# Replacements in a minibinder against a hemerythrin-like protein

The target was a hemerythrin-like domain-containing protein from Actinomycetes.

Target sequence: MSIDPPESLAISEARLLHRVHRVATSLLADAAQRDTVPSAALAELRDFLVAGLLHYHESEENMLWPQLITAAPAGGTGLIELSAEHDDLEAALDTLDAVALRGGEDRTELVMAATVVRDLVDTHLEHGETLLFPALAAHVSDAAWTEFSRSVIASAPPVGAHLGLGFFEQAGTPAELAVITANLPQSALQLIPAMRERARATLNSLQANDQR

Starting binder sequence: MSRRERRRVSKRFFIEDLLESAEASGVDLEEARRLAEEAYRLEDRTGVIDEALYRKVREAIKEALERHEEEERRR

Co-folded model of the target and the binder:
Amino acid sequence: MSIDPPESLAISEARLLHRVHRVATSLLADAAQRDTVPSAALAELRDFLVAGLLHYHESEENMLWPQLITAAPAGGTGLIELSAEHDDLEAALDTLDAVALRGGEDRTELVMAATVVRDLVDTHLEHGETLLFPALAAHVSDAAWTEFSRSVIASAPPVGAHLGLGFFEQAGTPAELAVITANLPQSALQLIPAMRERARATLNSLQANDQR
Amino acid sequence: MSRRERRRVSKRFFIEDLLESAEASGVDLEEARRLAEEAYRLEDRTGVIDEALYRKVREAIKEALERHEEEERRR
């Protein structure tokens, strides 16, 4: 008989979030190339990604990195490297945020900016899995992670929250979703059915194949 | 508060927390502290983060952490 101890909550949730970020940044870069995708759907996804990535990176730096440095100062060099990557991503996200989506048919700027963000995110997430995840496993208790996660959710901008739900529902198992849902305030729980329906509509537009 | 204002506050807070945490652990951050204070004063005066100066602060912290780890190994 064997008992597989569960991953720490920090690793399990960080891995799910990485999958969400990979899927969402790839979707924007791909959907921007399809002229059948409405500009409004592209704008929703772009706005969700810009707000969400910036918020999560700031939350890590403000609330997670300090406890990791306190626990193991020698690991701080990896966190400094990840923080430098956050600066590069901020610049790329600012460029993406500035792209006009006023119903014009030329999407070259959007495709270019979204591709830069996708590529930077892909590299950054690989580095995080190498540099950050061992520290999360070693130094972040489930209780400390729960406090961090609730703080991230409580301070999150509302921009594109329905898409956040949609990506988590696509990327997560029922067990993983139950953990995330447990961190939501009651007022957010009441909105889930409406958010899910809105997310489904927008994601269908973004994910439709152009198979003429 | 605008997203840019929140980012400025966040970046300064991150640097200060790093410095305080590492100093509490015995890391010698004298040079990094001097650079950080210069960056803070410039930001206070201009309202804008000098990215190159903040990058120098982070590099100084990294170098101090590496030096500290090397000294610990020699004991």

Every structure and binding effect described here was predicted by computation, not measured.

## 1. Arg7 to Tyr and Lys11 to Pro

Binding was evaluated for Arg7 to Tyr with Lys11 to Pro, which were predicted to hurt it badly relative to the starting design. On the binder's first helix, Arg7 had formed salt bridges with the target's Glu61, Asp87 and Glu90, and Lys11 with the same Asp87. The variant could not be placed reliably on the target. It had lost two positive charges facing an acidic patch and gained a helix-breaking proline, and either could have been responsible.

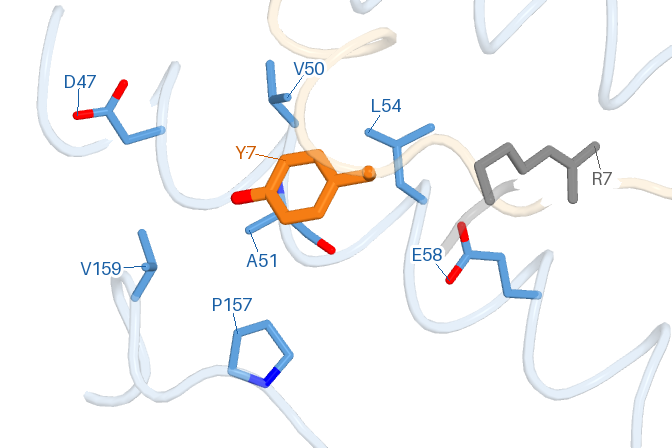
Arg7 to Tyr is overlaid on the earlier pose, with the old side chain gray, the new one orange and target residues, including Leu54 and Glu58, blue. Dashes in these pictures mark polar contacts in a single prediction; the text goes by what most predictions agree on, which may be fewer bonds.

## 2. Ser21 to Met and Lys62 to Tyr

With Ser21 to Met and Lys62 to Tyr, the binder was predicted to grip the target far worse. Ser21, on the first helix, had rested against the target's Ile69 and hydrogen-bonded to its Thr70. Lys62, on the third, had touched the target's Thr77 and paired with its Glu81. No convincing complex emerged, perhaps because methionine needed more room or because tyrosine could not supply the charge.

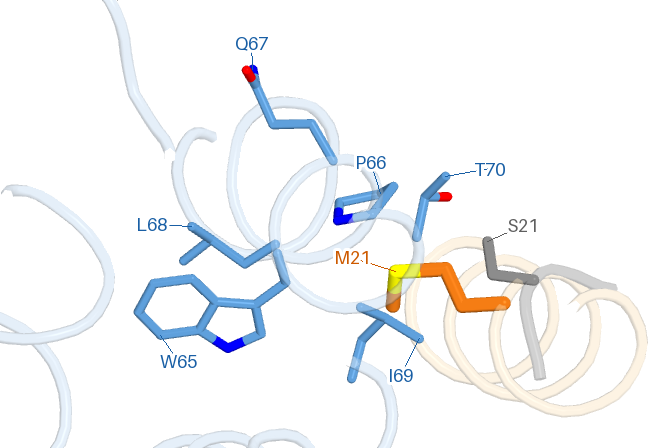
Ser21 to Met is overlaid on the earlier pose near the target's Pro66, Ile69 and Thr70.

## 3. Lys62 to Gln and Glu69 to Val

The form carrying Lys62 to Gln and Glu69 to Val gripped the target less tightly in the prediction, and its position was uncertain. The binder's Glu69, on the third helix, had only grazed the target's Ala74. Losing the salt bridge from Lys62 to the target's Glu81 therefore seemed the likelier cause, although the replacements were not tested separately.

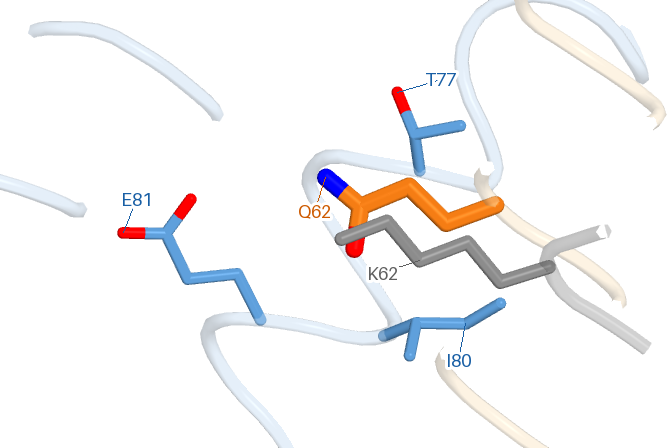
Lys62 to Gln is shown beside the target's Thr77, Ile80 and Glu81.

## 4. Lys11 to Gln

In terms of predicted binding, Lys11 to Gln was a step backward from the starting design, and it gave no dependable pose. Glutamine is polar and comfortable in a helix, but it is neutral and cannot reproduce lysine's salt bridge with the target's Asp87. This single replacement suggested that the positive charge itself mattered.

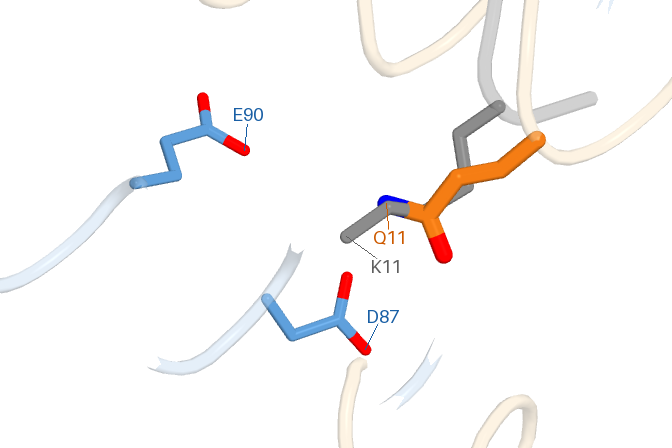
Lys11 to Gln is shown beside the target's Asp87 and Glu90.

## 5. Phe13 to Ser and Ser25 to Leu

The variant with Phe13 to Ser and Ser25 to Leu was predicted to bind far less tightly than the starting design. On the first helix, Phe13 had just brushed the target's Asn62, while Ser25 had lain against its Pro73. These modest contacts did not explain so large a loss, and the variant offered no trustworthy structure to inspect.

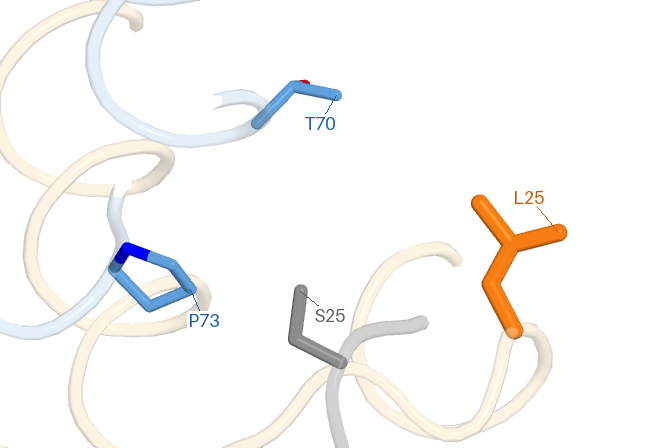
Ser25 to Leu is overlaid on the earlier pose near the target's Thr70 and Pro73.

## 6. Ser21 to Ile and Arg58 to Ile

Engineered into the starting design, Ser21 to Ile and Arg58 to Ile greatly loosened predicted binding and left the pose unresolved. Arg58, on the third helix, had leaned on the target's Ile80 and formed a salt bridge with its Asp87. Isoleucine could supply neither that charge nor Ser21's hydrogen bond to the target's Thr70, and its branched side chain may have been too bulky at position 21.

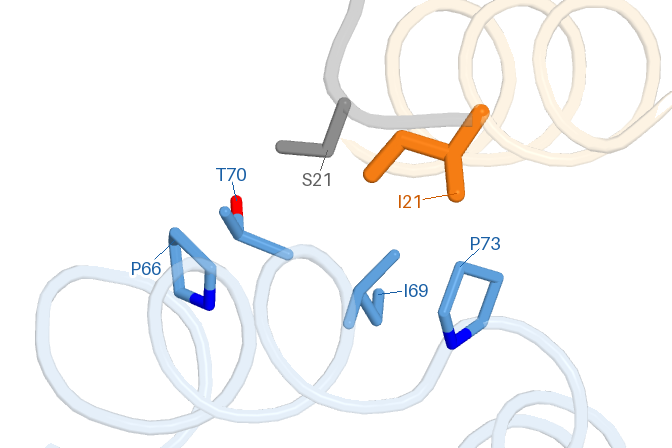
Ser21 to Ile is shown among the target's Pro66, Ile69, Thr70 and Pro73.

## 7. Arg6 to His and Ser21 to Met

Binding was computed for Arg6 to His with Ser21 to Met, which hurt it severely. No reliable complex was found. Arg6, on the first helix, had made only glancing contact with the target's Glu58. Every variant that enlarged the binder's residue 21 had now fared far worse, which hinted at crowding near the target's Ile69 and Thr70, though each carried a second replacement.

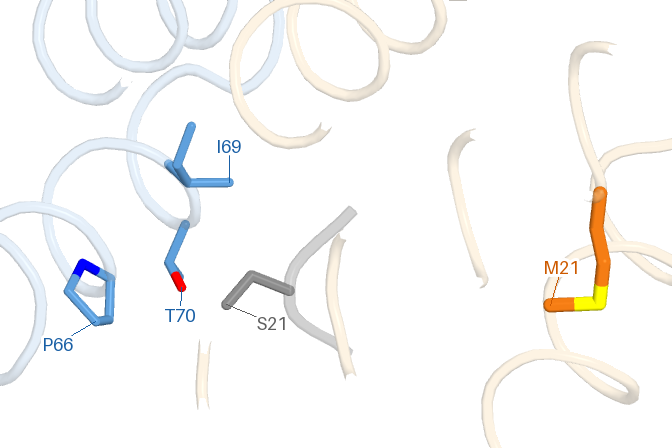
Ser21 to Met is overlaid on the earlier pose beside the target's Pro66, Ile69 and Thr70.

## 8. Leu18 to Pro

With Leu18 to Pro, the binder's predicted grip was far worse and its placement doubtful. Leu18 had nestled against the target's Ile69 and Ile80, a good match of nonpolar side chains. Proline has less reach and lacks the backbone hydrogen that helical bonding needs, so it probably damaged both the contact and the binder's first helix.

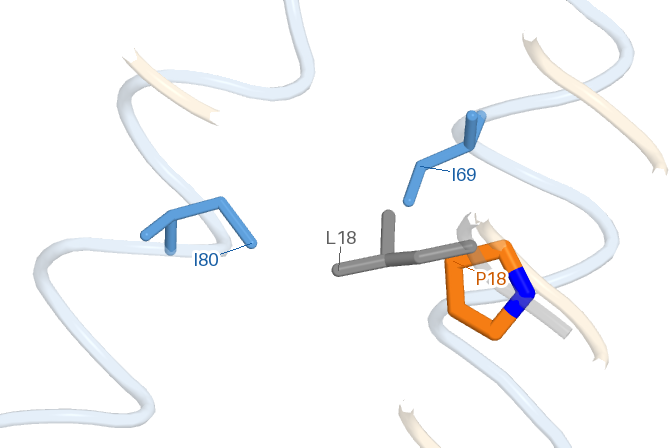
Leu18 to Pro is shown beside the target's Ile69 and Ile80.

## 9. Ser21 to Gly and Arg58 to Met

The form carrying Ser21 to Gly and Arg58 to Met was predicted to grip the target far more tightly. Gly21 gave up the hydrogen bond to the target's Thr70 and only skimmed its Ile69 and Pro73. Met58 kept the contact with the target's Ile80 but lost the salt bridge to its Asp87.

Elsewhere, the binder's Phe14 left the target's Glu61 and gained its Ile69, Leu79 and Ile80, while the binder's Ser10 and Asp17 stopped packing against the target's Glu58 and Pro66, respectively. Glycine may have let the first helix settle with Phe14 in more hydrophobic surroundings, but neither replacement was isolated. Both were carried forward in the best design so far.

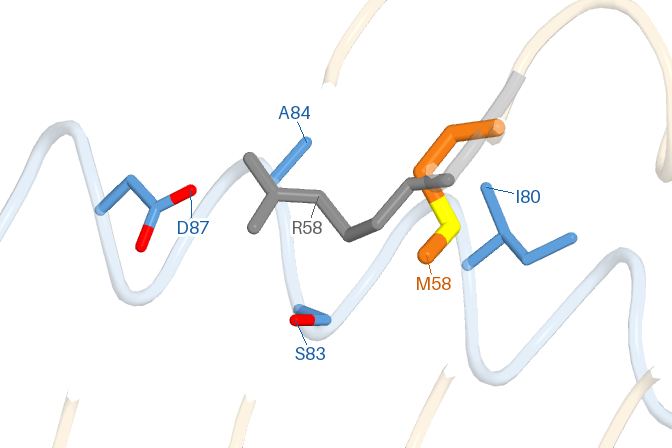
Arg58 to Met is shown beside the target's Ile80, Ser83, Ala84 and Asp87.

## 10. Val48 to Arg and Met58 to Arg

For predicted binding, Val48 to Arg with Met58 to Arg was a large step backward from the best design so far. Position 48, in a binder loop, had no lasting target contact before or after. Arg58 still touched the target's Ile80 and regained its salt bridge with the target's Asp87, but the binder's Phe14 lost contact with that Ile80. An extra salt bridge thus did not guarantee a better design.

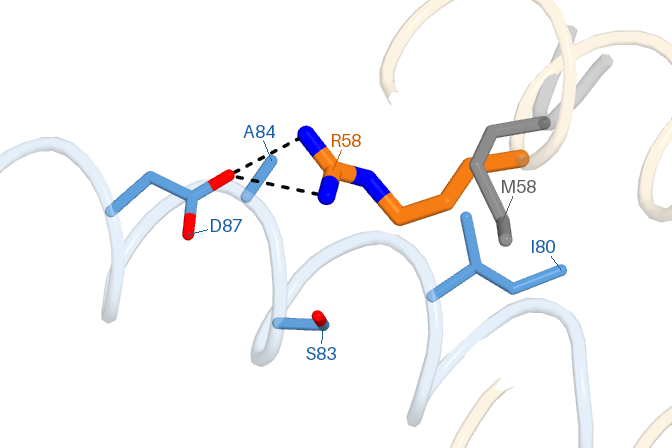
Met58 to Arg is shown beside the target's Ile80, Ser83, Ala84 and Asp87.

## 11. Glu16 to Asp and Met58 to Arg

The variant with Glu16 to Asp and Met58 to Arg was predicted to bind less tightly than the best design so far. Arg58 again reached the target's Ile80 and Asp87, and neither residue at binder position 16 engaged the target consistently. The contacts did not account for the loss. Aspartate favors helices less than glutamate does, so it may have weakened the first helix.

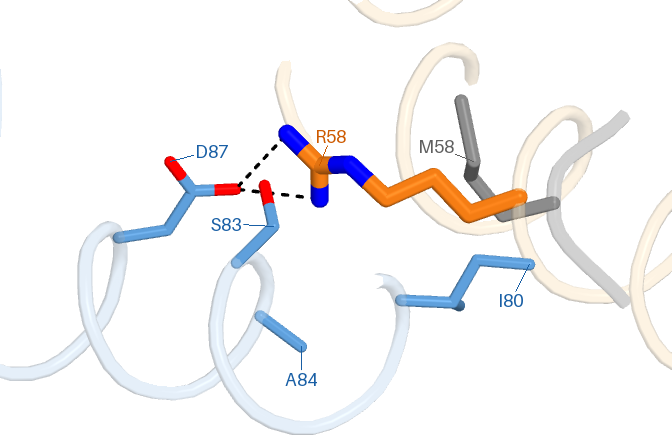
Met58 to Arg is shown with nearby target residues, including Ile80 and Asp87.

## 12. Asp17 to Leu and Leu18 to Lys

Introduced into the best design so far, Asp17 to Leu and Leu18 to Lys sharply loosened predicted binding, leaving no credible pose. Asp17 had lain against the target's Ile69, and Leu18 against its Ile69, Gly76 and Ile80. Burying lysine's charge in that nonpolar patch was plausibly costly, although Leu17 may have contributed.

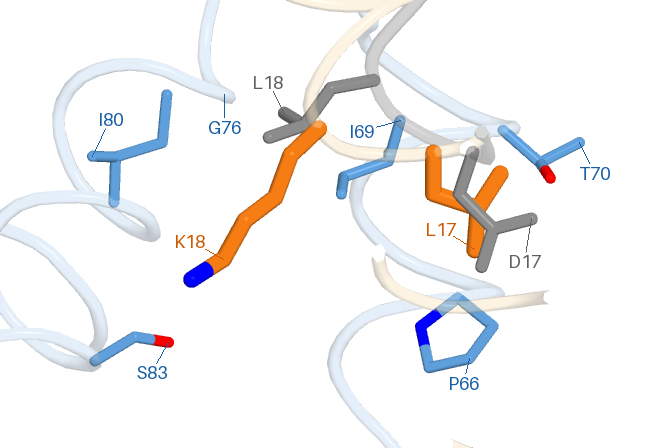
Asp17 to Leu and Leu18 to Lys are shown near the target's Ile69, Gly76 and Ile80.

## 13. Phe13 to Ser

Binding was evaluated for Phe13 to Ser alone, which was predicted to hurt it. Neither side chain held a steady target contact, yet the binder shifted. Its Arg8 gained salt bridges with the target's Glu61 and Asp87, and its Val9 backbone hydrogen-bonded to the target's Asn62, while its Arg3 lost the target's Leu54, Glu90 and Asp94. Phe13 may have helped position the first helix indirectly.

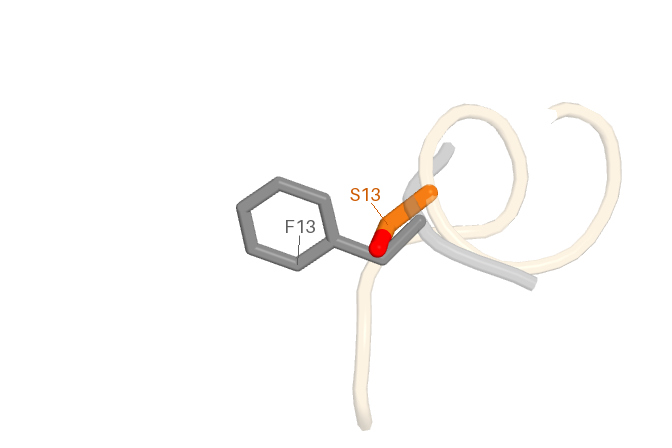
Phe13 to Ser is shown with no target residue close enough to be drawn.

## 14. Tyr40 to Phe and Met58 to Arg

With Tyr40 to Phe and Met58 to Arg, the binder was predicted to grip the target better, and both replacements were kept. Position 58 traded packing against the target's Ile80 for a salt bridge with its Asp87. Position 40, on the binder's second helix, had no persistent target contact in either form.

Because Arg58 had also appeared in the losses of trials 10 and 11, its companion replacement seemed to matter. Phe40 might have improved the binder's internal packing, but the interface contacts could not show this.

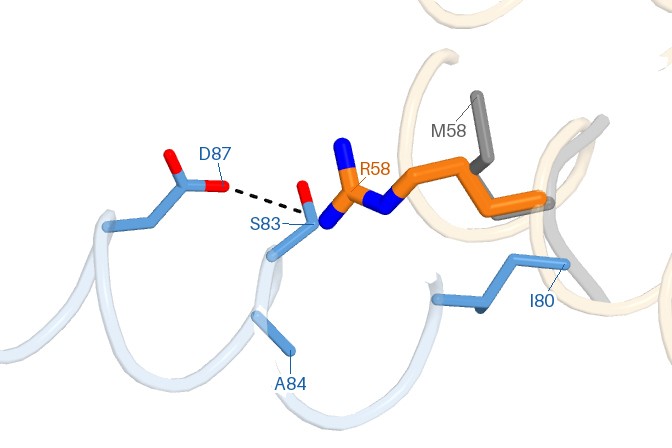
Met58 to Arg is shown near the target's Ile80, Ser83, Ala84 and Asp87.

## 15. Ile61 to Trp

The Ile61 to Trp form gripped the target far less tightly in the prediction and could not be positioned with confidence. Ile61, on the third helix, had sat against the target's Ile80, a residue also contacted from the binder's first helix. Tryptophan is hydrophobic too, but its double ring was probably too large for that shared space.

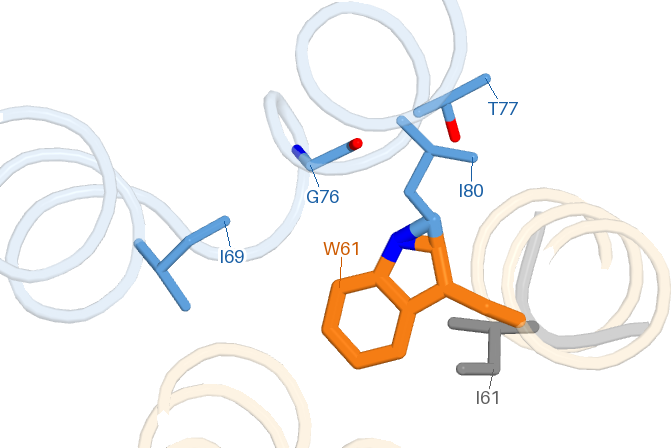
Ile61 to Trp is shown among the target's Ile69, Gly76, Thr77 and Ile80.

## 16. Ser25 to Leu

In terms of predicted binding, Ser25 to Leu was an improvement over the best design so far, and it was carried forward. Serine had scarcely reached the target's Pro73, whereas leucine packed against both that proline and the neighboring Ala74, apparently extending the nonpolar interface. The same replacement had been part of a large loss in trial 5, where Phe13 to Ser or the different background may have hidden its value.

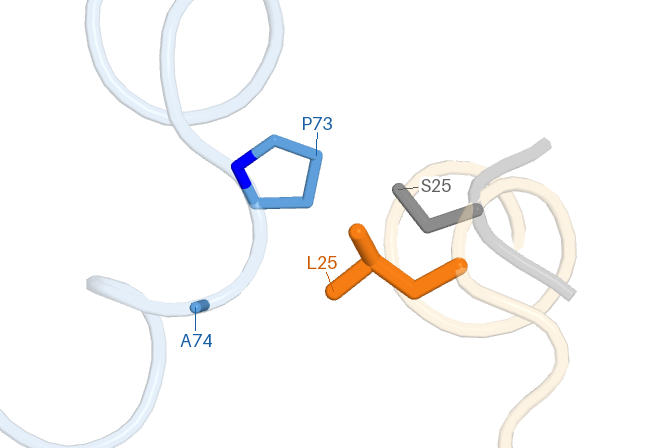
Ser25 to Leu is shown beside the target's Pro73 and Ala74.

## 17. Arg3 to Asn and Arg6 to His

The variant with Arg3 to Asn and Arg6 to His was predicted to bind less tightly than the best design so far. At the start of the first helix, Arg3 had rested on the target's Leu54 and formed salt bridges with its Glu90 and Asp94; Asn3 merely grazed that leucine. His6 touched and hydrogen-bonded to the target's Glu58, where Arg6 had made a salt bridge. Shorter, largely neutral side chains probably suited this acidic surface less well, though their separate costs were unknown.

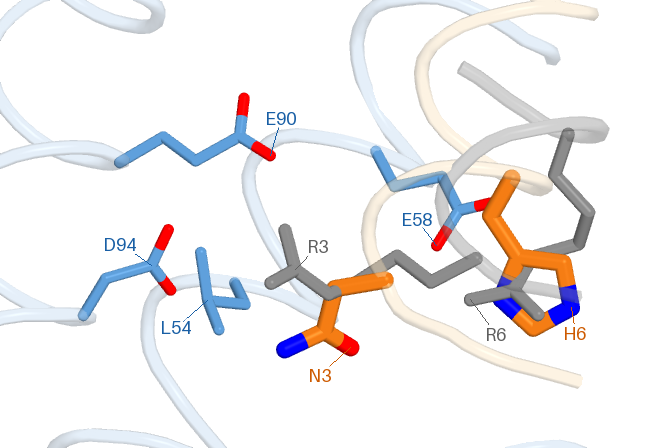
Arg3 to Asn and Arg6 to His are shown with the target's Leu54, Glu58, Glu90 and Asp94.

## What the predictions favored

The best design overall came from trial 16. It differed from the start by Ser21 to Gly, Ser25 to Leu and Tyr40 to Phe, with position 58 back to arginine. It was predicted to bind far better than the start, through a confidently modelled interface.

Final binder sequence: MSRRERRRVSKRFFIEDLLEGAEALGVDLEEARRLAEEAFRLEDRTGVIDEALYRKVREAIKEALERHEEEERRR

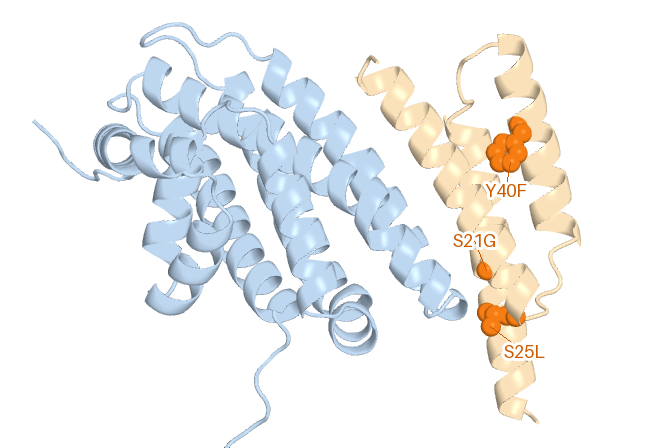
The final complex is shown with the target pale blue, the binder pale orange and the side chains that differ from the start as orange spheres.

The predictions favored positive side chains facing the target's acidic surface. The binder's Arg3, Arg6, Arg7 and Lys11 together covered the target's Glu58, Glu61, Asp87, Glu90 and Asp94, while the binder's Lys62 paired with the target's Glu81. Binder position 58 was less clear-cut, since methionine and arginine each appeared in an improved design.

Next to this, the predictions favored well-fitted hydrophobic residues: the binder's Phe14, Leu18 and Ile61 on the patch around the target's Ile69 and Ile80, and its Leu25 on the target's Pro73 and Ala74. The best designs also had glycine at binder position 21 and retained Phe13 despite its lack of steady contact. The changes to avoid, some seen only in pairs, were removing the first helix's interface positive charges, putting proline in that helix, placing a charge at position 18, and adding bulk at position 21 or 61.